# Nanobody design against a Burkholderia DUF7693 domain-containing protein

Target sequence: MVIAAAEVVEILRQSLNGDVAVKLVGDIHWRNVGSGNVEFTFGDWRITFFNDAGELDYVDHAIAPDGRRASFDDWAGPTGYGRDPIDLLSTWEQCELSDLLERLSPSA

Starting nanobody, with both chains numbered sequentially: QVQLVETGGGLVQPGGSLRLSCTASGFTGPPKYDTWYRQAPGKQRELVAVIASIDDETNYTDSVRGRFTISRDNTKNMVYLQMNSLKPEDTAVYYCNVHGTSSWGQGTQVTVSS

Computed backbone of the complex, before any changes:
């Protein structure tokens, strides 16, 4: 079964509440990526965001703890009218998430 | 290159008012939202206010709701924060941010003390 965008939104919201730990995967800070995908863990989830020159754009894909996967194309669909998890967040939540991702450093 | 310049900070007594201004340049497209953050010494920066580009919807952190007003003048590429009924707990460096960018300005110091 494909991961619904709402499932990802719930994990993102839990991270903003402090209920789920977030860690950067790899060794490049969000601010230093330029443009490209950046992977994080949100508890047992793996979530990859597209960073567009420093801006949080969309969720490129997610992997649930049970192994289910979904990508941006699954949520947007072939017409692009669907909404990815970032589109479902409020503006306040998008701002908080951007700030969270930008503050994380590579694990020691 | 995105550049942000905050102005309007200063020293005020409790109960006073200040109007902060933000000028932004170097963007390649219209921002989705404009924000004000603040950071007190030794603390993590916190989101204070946001205004959405599409409908001008605003939101605020609870401690400033009813006292602070974010606004935008799109013709001048300006964002403002009107701060009323200032309290010592509002003392911080204030930063604007537009479009969710990773670029930050130097900020403007607001000090509220008797």
């Amino acid at each position: 079964m494909v991961i619904a965008a709402a499932e990802v939104v719930e994990i993102l919201r839990q991270s903003l509440n402090g209920d789920v730990a977030v860690k950067l995967v790899g060794d490049i800070h969000w601010r230093n990526v330029g443009s490209g995908n950046v992977e994080f863990t949100f508890g047992d989830w793996r979530i990859t965001f597209f960073n567009d020159a420093g801006e949080l754009d969309y969720v490129d894909h997610a992997i649930a703890p049970d192994g289910r996967r979904a990508s941006f194309d699954d949520w947007a669909g072939p017409t692009g009218y669907g909404r990815d998890p970032i589109d479902l967040l409020s503006t306040w939540e998008q701002c908080e998430l951007s700030d969270l991702l930008e503050r994380l450093s590579p694990s020691a | 290159q995105v550049q942000l310049v905050e102005t309007g900070g200063g020293l005020v007594q409790p109960g006073g008012s200040l109007r902060l201004s933000c000028t932004a340049s170097g963007f390649t497209g219209p921002p989705k939202y404009d924000t004000w953050y603040r950071q007190a010494p030794g603390k993590q920066r916190e989101l204070v206010a946001v205004i959405a580009s599409i409908d001008d919807e605003t939101n605020y952190t609870d401690s400033v709701r009813g006292r602070f007003t974010i606004s935008r003048d799109n013709t001048k590429n300006m964002v403002y924060l009107q701060m009323n009924s200032l309290k010592p707990e509002d003392t911080a460096v204030y930063y604007c941010n537009v479009h969710g960018t990773s670029s930050w300005g130097q900020g403007t110091q607001v000090t509220v003390s008797s």

All structures and effects on binding here are computational predictions, not measurements.

## Design 1

K32S + N59W ranks far lower than the starting nanobody, the current lead. In the lead, K32 in CDR1 hydrogen-bonds to target Q94, and N59 in CDR2 rests against target W92. Serine may be too short or tryptophan too bulky, but the variant has no reliable pose to examine.

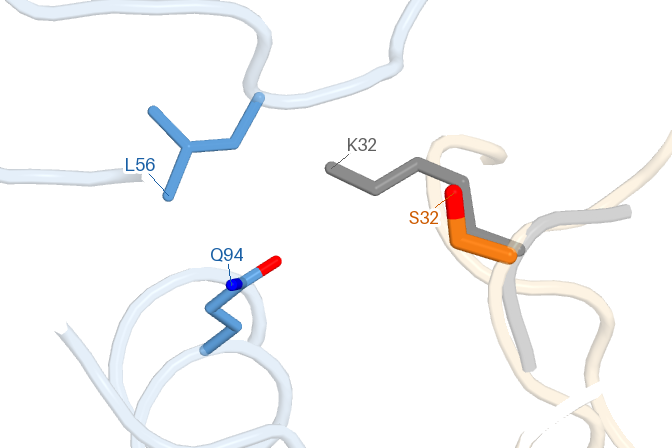
K32S laid onto the lead's pose near target L56 and Q94, with the old side chain gray, the new one orange and target residues blue. Here and below, any dashes link polar atoms that lie close in one sampled model; only those that persist from model to model count as bonds in the text.

## Design 2

K32I + N59Y brings a large predicted loss, and its placement is uncertain. Isoleucine cannot reproduce lysine's hydrogen bond to target Q94, while tyrosine may crowd target W92. Either could be responsible.

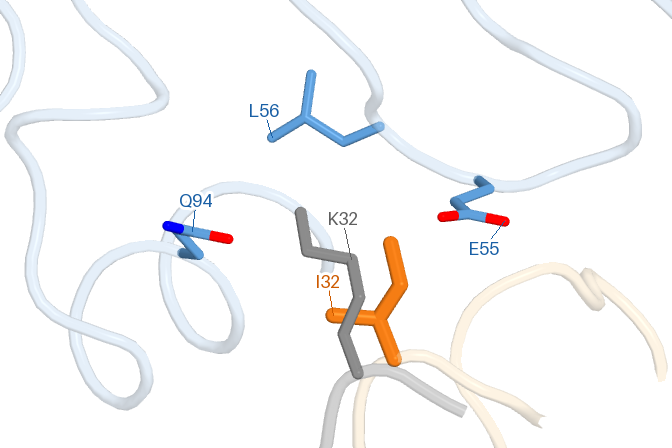
K32I with target E55, L56 and Q94.

## Design 3

Y33A + T101D is far inferior by the score, with no dependable pose. Alanine removes the CDR1 ring that covers target T91 and C95. In CDR3, where T101 only grazes target G54, aspartate adds negative charge near an acidic surface. Both changes are plausible liabilities.

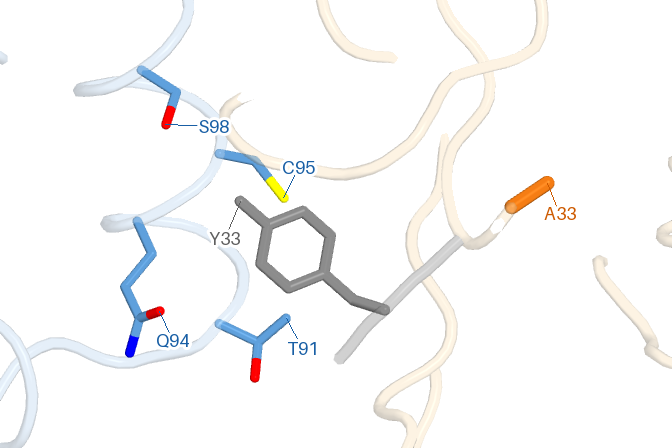
Y33A laid onto the lead's pose beside target T91, Q94, C95 and S98.

## Design 4

V50L + N59S ranks level with the current lead, which stays. In CDR2, leucine keeps valine's contacts with target W92 and C95 and reaches T91, while serine still meets W92. The binder's T35 and L47 lose contact with target C95, perhaps offsetting the added packing.

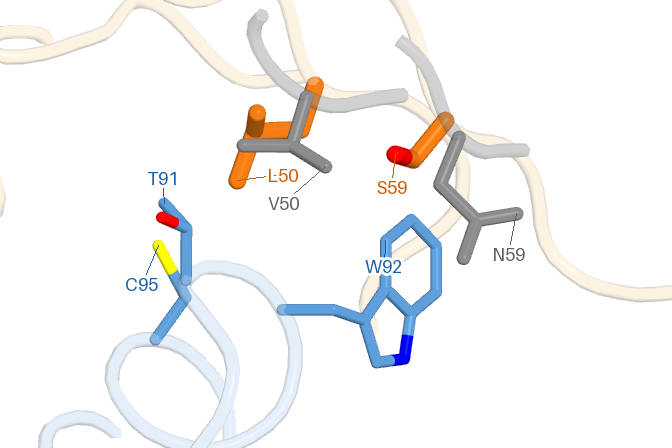
V50L + N59S with target T91, W92 and C95.

## Design 5

With N59I + S102Y, predicted affinity decreases. Isoleucine preserves the contact with target W92, but the CDR3 tyrosine lies against target G54 instead of R31, and framework Q44 leaves target R103. The ring may be too large for serine's place, though its effect is not isolated.

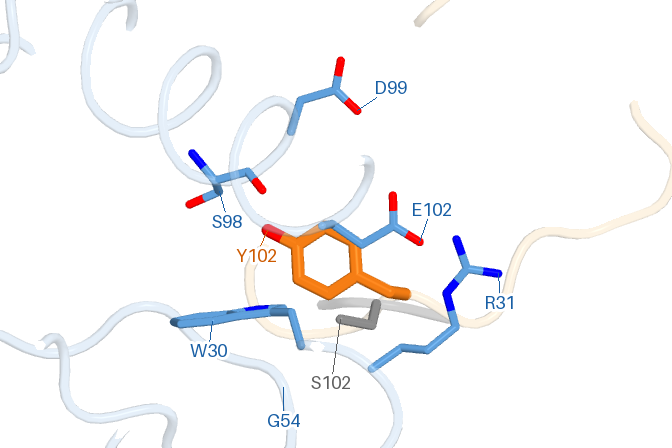
S102Y with target W30, R31, G54 and E102.

## Design 6

T35M + H99N ranks lower. Methionine in CDR1 still touches target C95, and asparagine in CDR3 stays against target E55 without histidine's hydrogen bond. The framework contacts also shift: Y37 moves its hydrogen bond from the target's C95 backbone to D99, R45 loses its salt bridge to target D99, and Q44 leaves target R103.

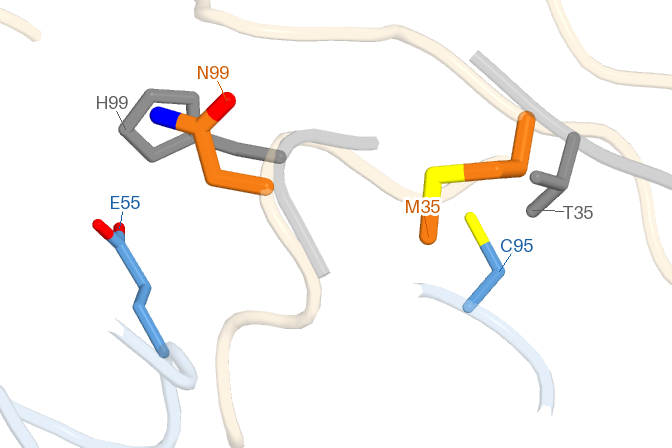
T35M + H99N with target E55 and C95.

## Design 7

Y33D alone produces a large predicted loss and leaves the pose unresolved. A short, charged side chain replaces the ring lying on target T91 and C95. This helical surface probably needs broad, largely nonpolar cover, which a carboxylate cannot give.

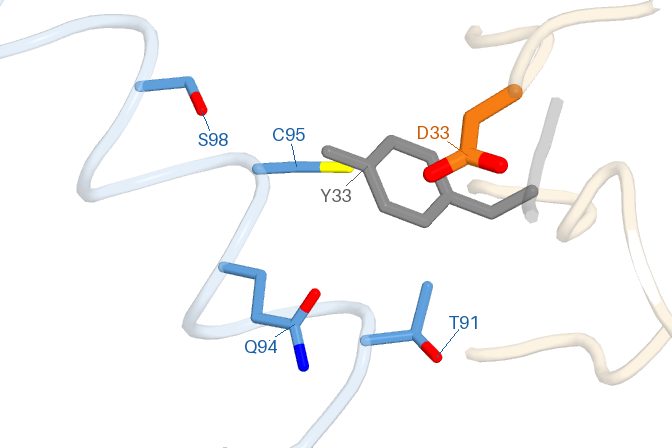
Y33D with target T91, Q94, C95 and S98.

## Design 8

T35I + S102N is inferior by the score. Isoleucine keeps threonine's contact with target C95, and asparagine hydrogen-bonds to the backbone of target R31, a residue that serine simply rests against. However, binder Y37 loses its bond to the C95 backbone. As in design 6, a larger residue 35 may disturb nearby contacts.

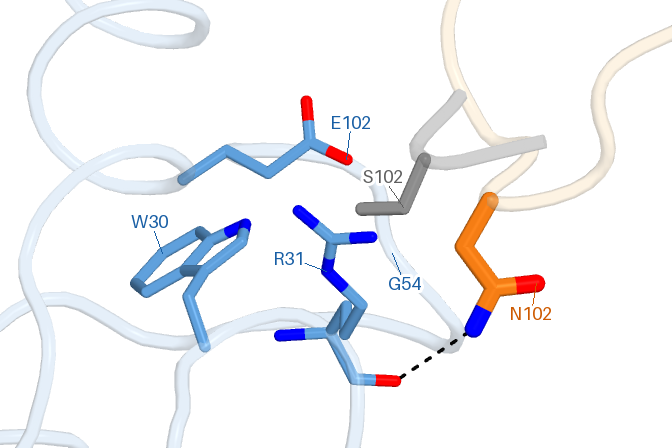
S102N with target W30, R31, G54 and E102.

## Design 9

G100S leaves predicted affinity essentially unchanged and is not kept. The CDR3 glycine skims target G54, E55 and S98, and serine skims only G54 and E55. Binder Y37 switches its hydrogen bond to target D99, while T35 and Q44 lose their packing, with no evident net cost.

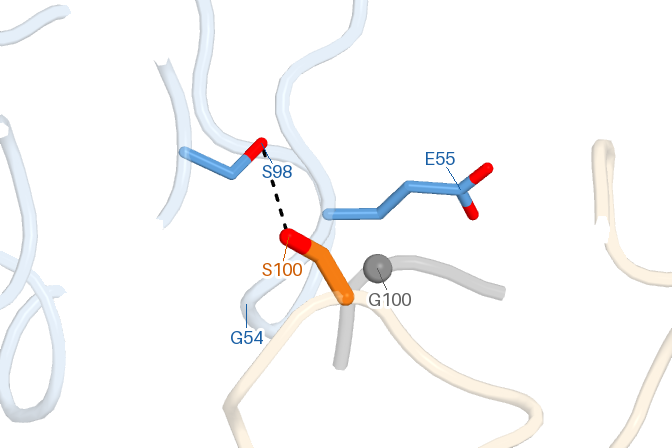
G100S with target G54, E55 and S98.

## Design 10

H99N alone ranks higher and becomes the current lead. Asparagine touches target E55 without histidine's hydrogen bond, but binder T101 and S102 now hydrogen-bond to the backbone of target A53. The smaller residue may let CDR3 settle against this target loop. Elsewhere, the binder shifts much as in design 9. Because H99N helps by itself, T35M is the likely liability in design 6.

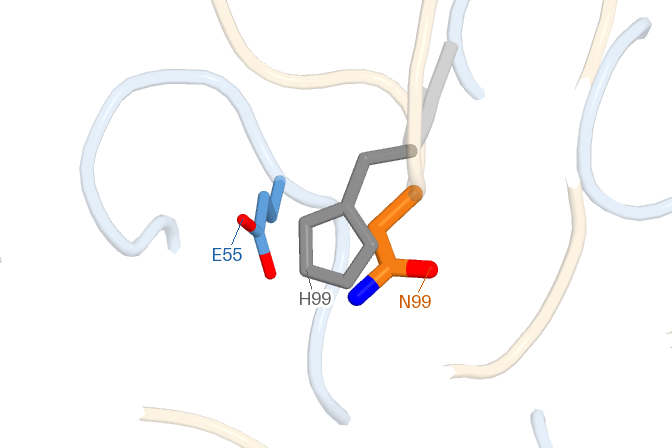
H99N with target E55.

## Design 11

T101Q + S102T gives a predicted gain and is carried forward. The old residues hydrogen-bond to the backbone of target A53. Now glutamine lies against target E55, and threonine against target R31, G54 and E102. Longer reach and an added methyl group may improve the fit of CDR3, although neither replacement is tested alone.

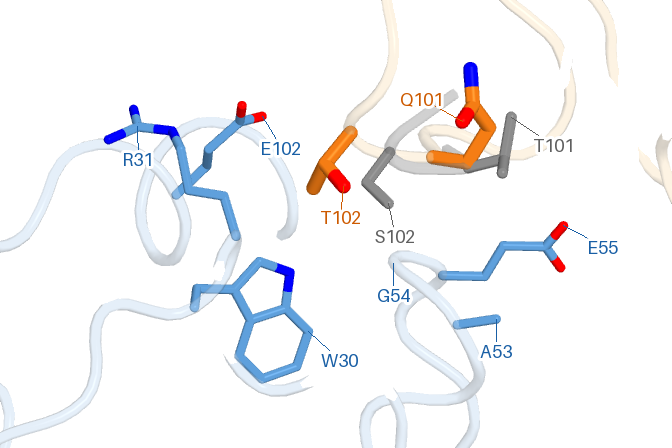
T101Q + S102T with target R31, A53, G54, E55 and E102.

## Design 12

K32L + Q101K ranks far below the current lead. Residue 32 trades a glancing contact with target Q94 for one with E55. Lysine 101 keeps glutamine's packing on target E55, forms salt bridges to target D52 and E55, and hydrogen-bonds to the D52 backbone. These favorable-looking contacts do not explain the result.

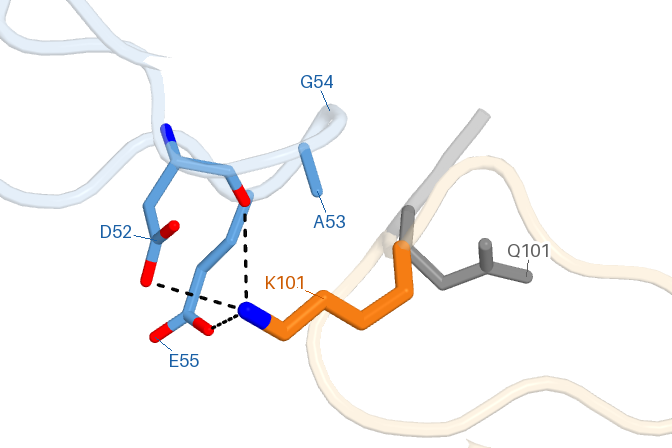
Q101K with target D52, A53, G54 and E55.

## Design 13

For Y33R + T102P, predicted affinity decreases sharply, and no trustworthy pose emerges. Arginine puts charge where tyrosine covers target T91 and C95. Proline restricts the backbone and removes its amide hydrogen where threonine fits against target R31, G54 and E102. Either could unseat the binder.

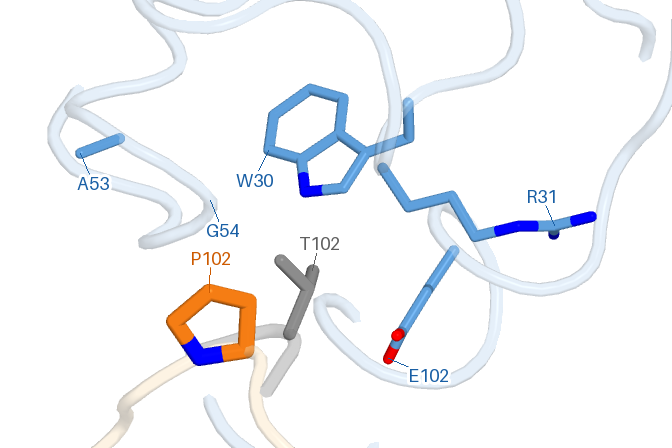
T102P with target R31, A53, G54 and E102.

## Design 14

P31I + A52T is superior by the score and becomes the current lead. Residue 31 in CDR1 makes no lasting target contact in either form. In CDR2, threonine packs against target T91, which alanine hardly reaches, while binder V50 withdraws from it. Binder Y37 returns from target D99 to the C95 backbone, and Q44 regains target R103, now with a hydrogen bond. Better filling beside T91 is a plausible cause, but P31I could also help by reshaping CDR1.

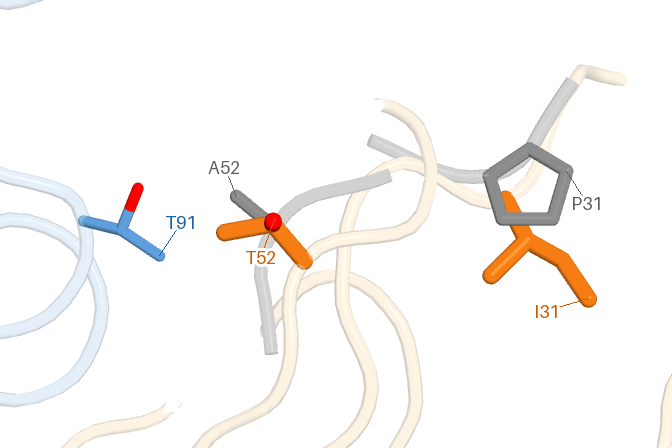
P31I + A52T with target T91.

## Design 15

Y33M + N59Y incurs a large predicted loss, with no credible placement. Methionine is nonpolar but lacks tyrosine's flat face for target T91 and C95. A ring at position 59 may again crowd target W92, so the fault cannot be assigned.

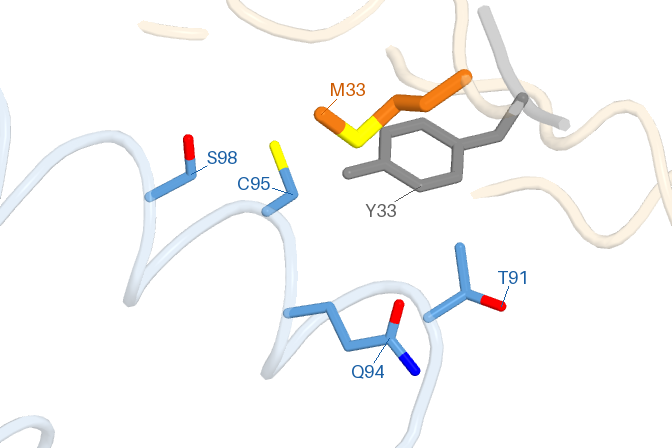
Y33M with target T91, Q94, C95 and S98.

## Design 16

K32R + D34M scores on a par with the current lead and is not adopted. Neither original CDR1 residue holds a steady target contact in this lead. Arginine gains a salt bridge to target E55, while methionine makes no stable contact. Exposed ion pairs often add little because water competes for both partners, which may apply here.

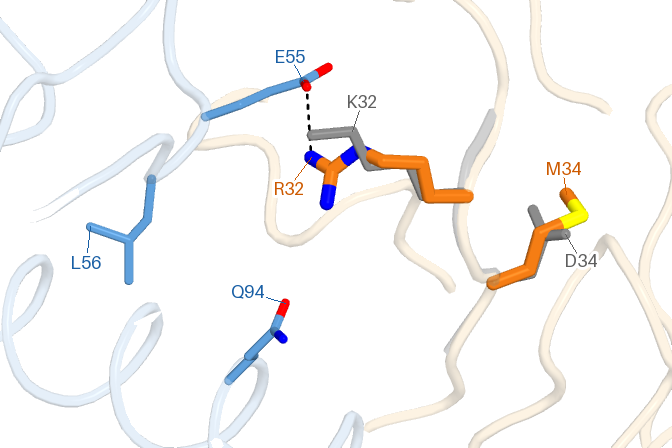
K32R + D34M with target E55, L56 and Q94.

## Design 17

Y33R + T35L ranks much lower, and the binder cannot be placed with confidence. The aromatic cover over target T91 and C95 is lost, and a larger residue replaces the threonine beside C95. Both changes resemble earlier unfavorable ones.

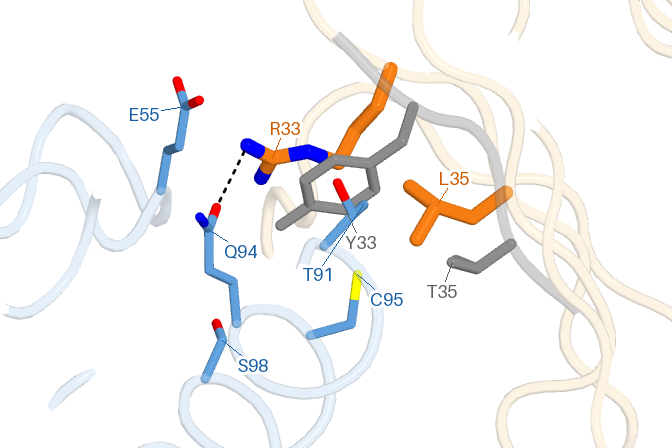
Y33R + T35L with target T91, Q94, C95 and S98.

## Design 18

With N59I + N99K, predicted affinity decreases greatly and the pose is indeterminate. In the current lead, N59 touches target W92, and N99 both packs against and hydrogen-bonds to target E55. Since design 5 keeps a pose with N59I, lysine is the stronger suspect. It may be too long for this position despite its complementary charge.

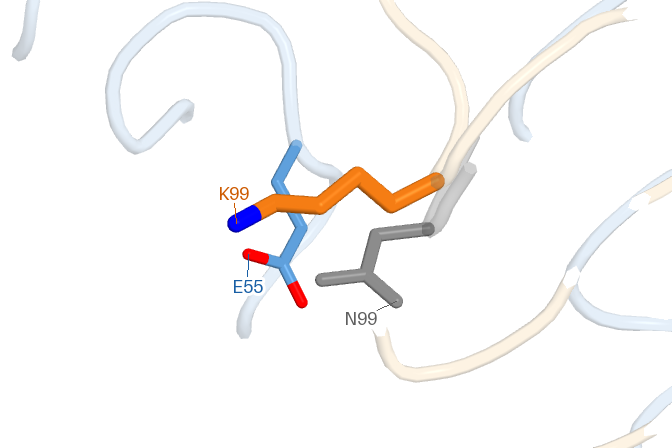
N99K with target E55.

## The final design

The best overall is design 14, which carries P31I + A52T + H99N + T101Q + S102T. It ranks far higher than the start, and its interface is predicted with confidence.

Final sequence: QVQLVETGGGLVQPGGSLRLSCTASGFTGPIKYDTWYRQAPGKQRELVAVITSIDDETNYTDSVRGRFTISRDNTKNMVYLQMNSLKPEDTAVYYCNVNGQTSWGQGTQVTVSS

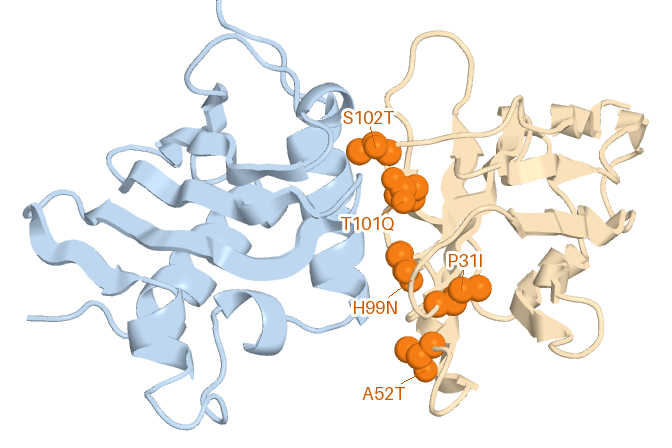
The final complex, with the target pale blue, the binder pale orange and the side chains that differ from the start as orange spheres.

## What the predictions favor

The predictions favor close, largely nonpolar cover over the target's helical T91, W92 and C95. Binder Y33 appears central, as every design replacing it ranks far lower, although only Y33D is tested alone. Threonines at binder positions 35 and 52 meet C95 and T91, respectively, while L47, V50, N59 and T61 surround W92.

Polar framework residues hold the adjoining surface. Binder R45 pairs with target D99 and E102, while Y37, Q44 and W104 hydrogen-bond to the target's C95 backbone, R103 and E102, respectively. These positions are never varied, so their importance is inferred from the model.

At the target's A53, G54 and E55, the predictions favor neutral, polar CDR3 residues. In the final model, binder N99 hydrogen-bonds to E55, Q101 to the A53 backbone, and T102 through its own backbone to that of G54.

The replacements to avoid are loss of Y33 and, more tentatively because they come from paired changes, larger residues at 35, rings at 59, lysine at 99 or 101, and tyrosine or proline at 102. Although the target is acidic, the designs that add salt bridges bring no predicted gain.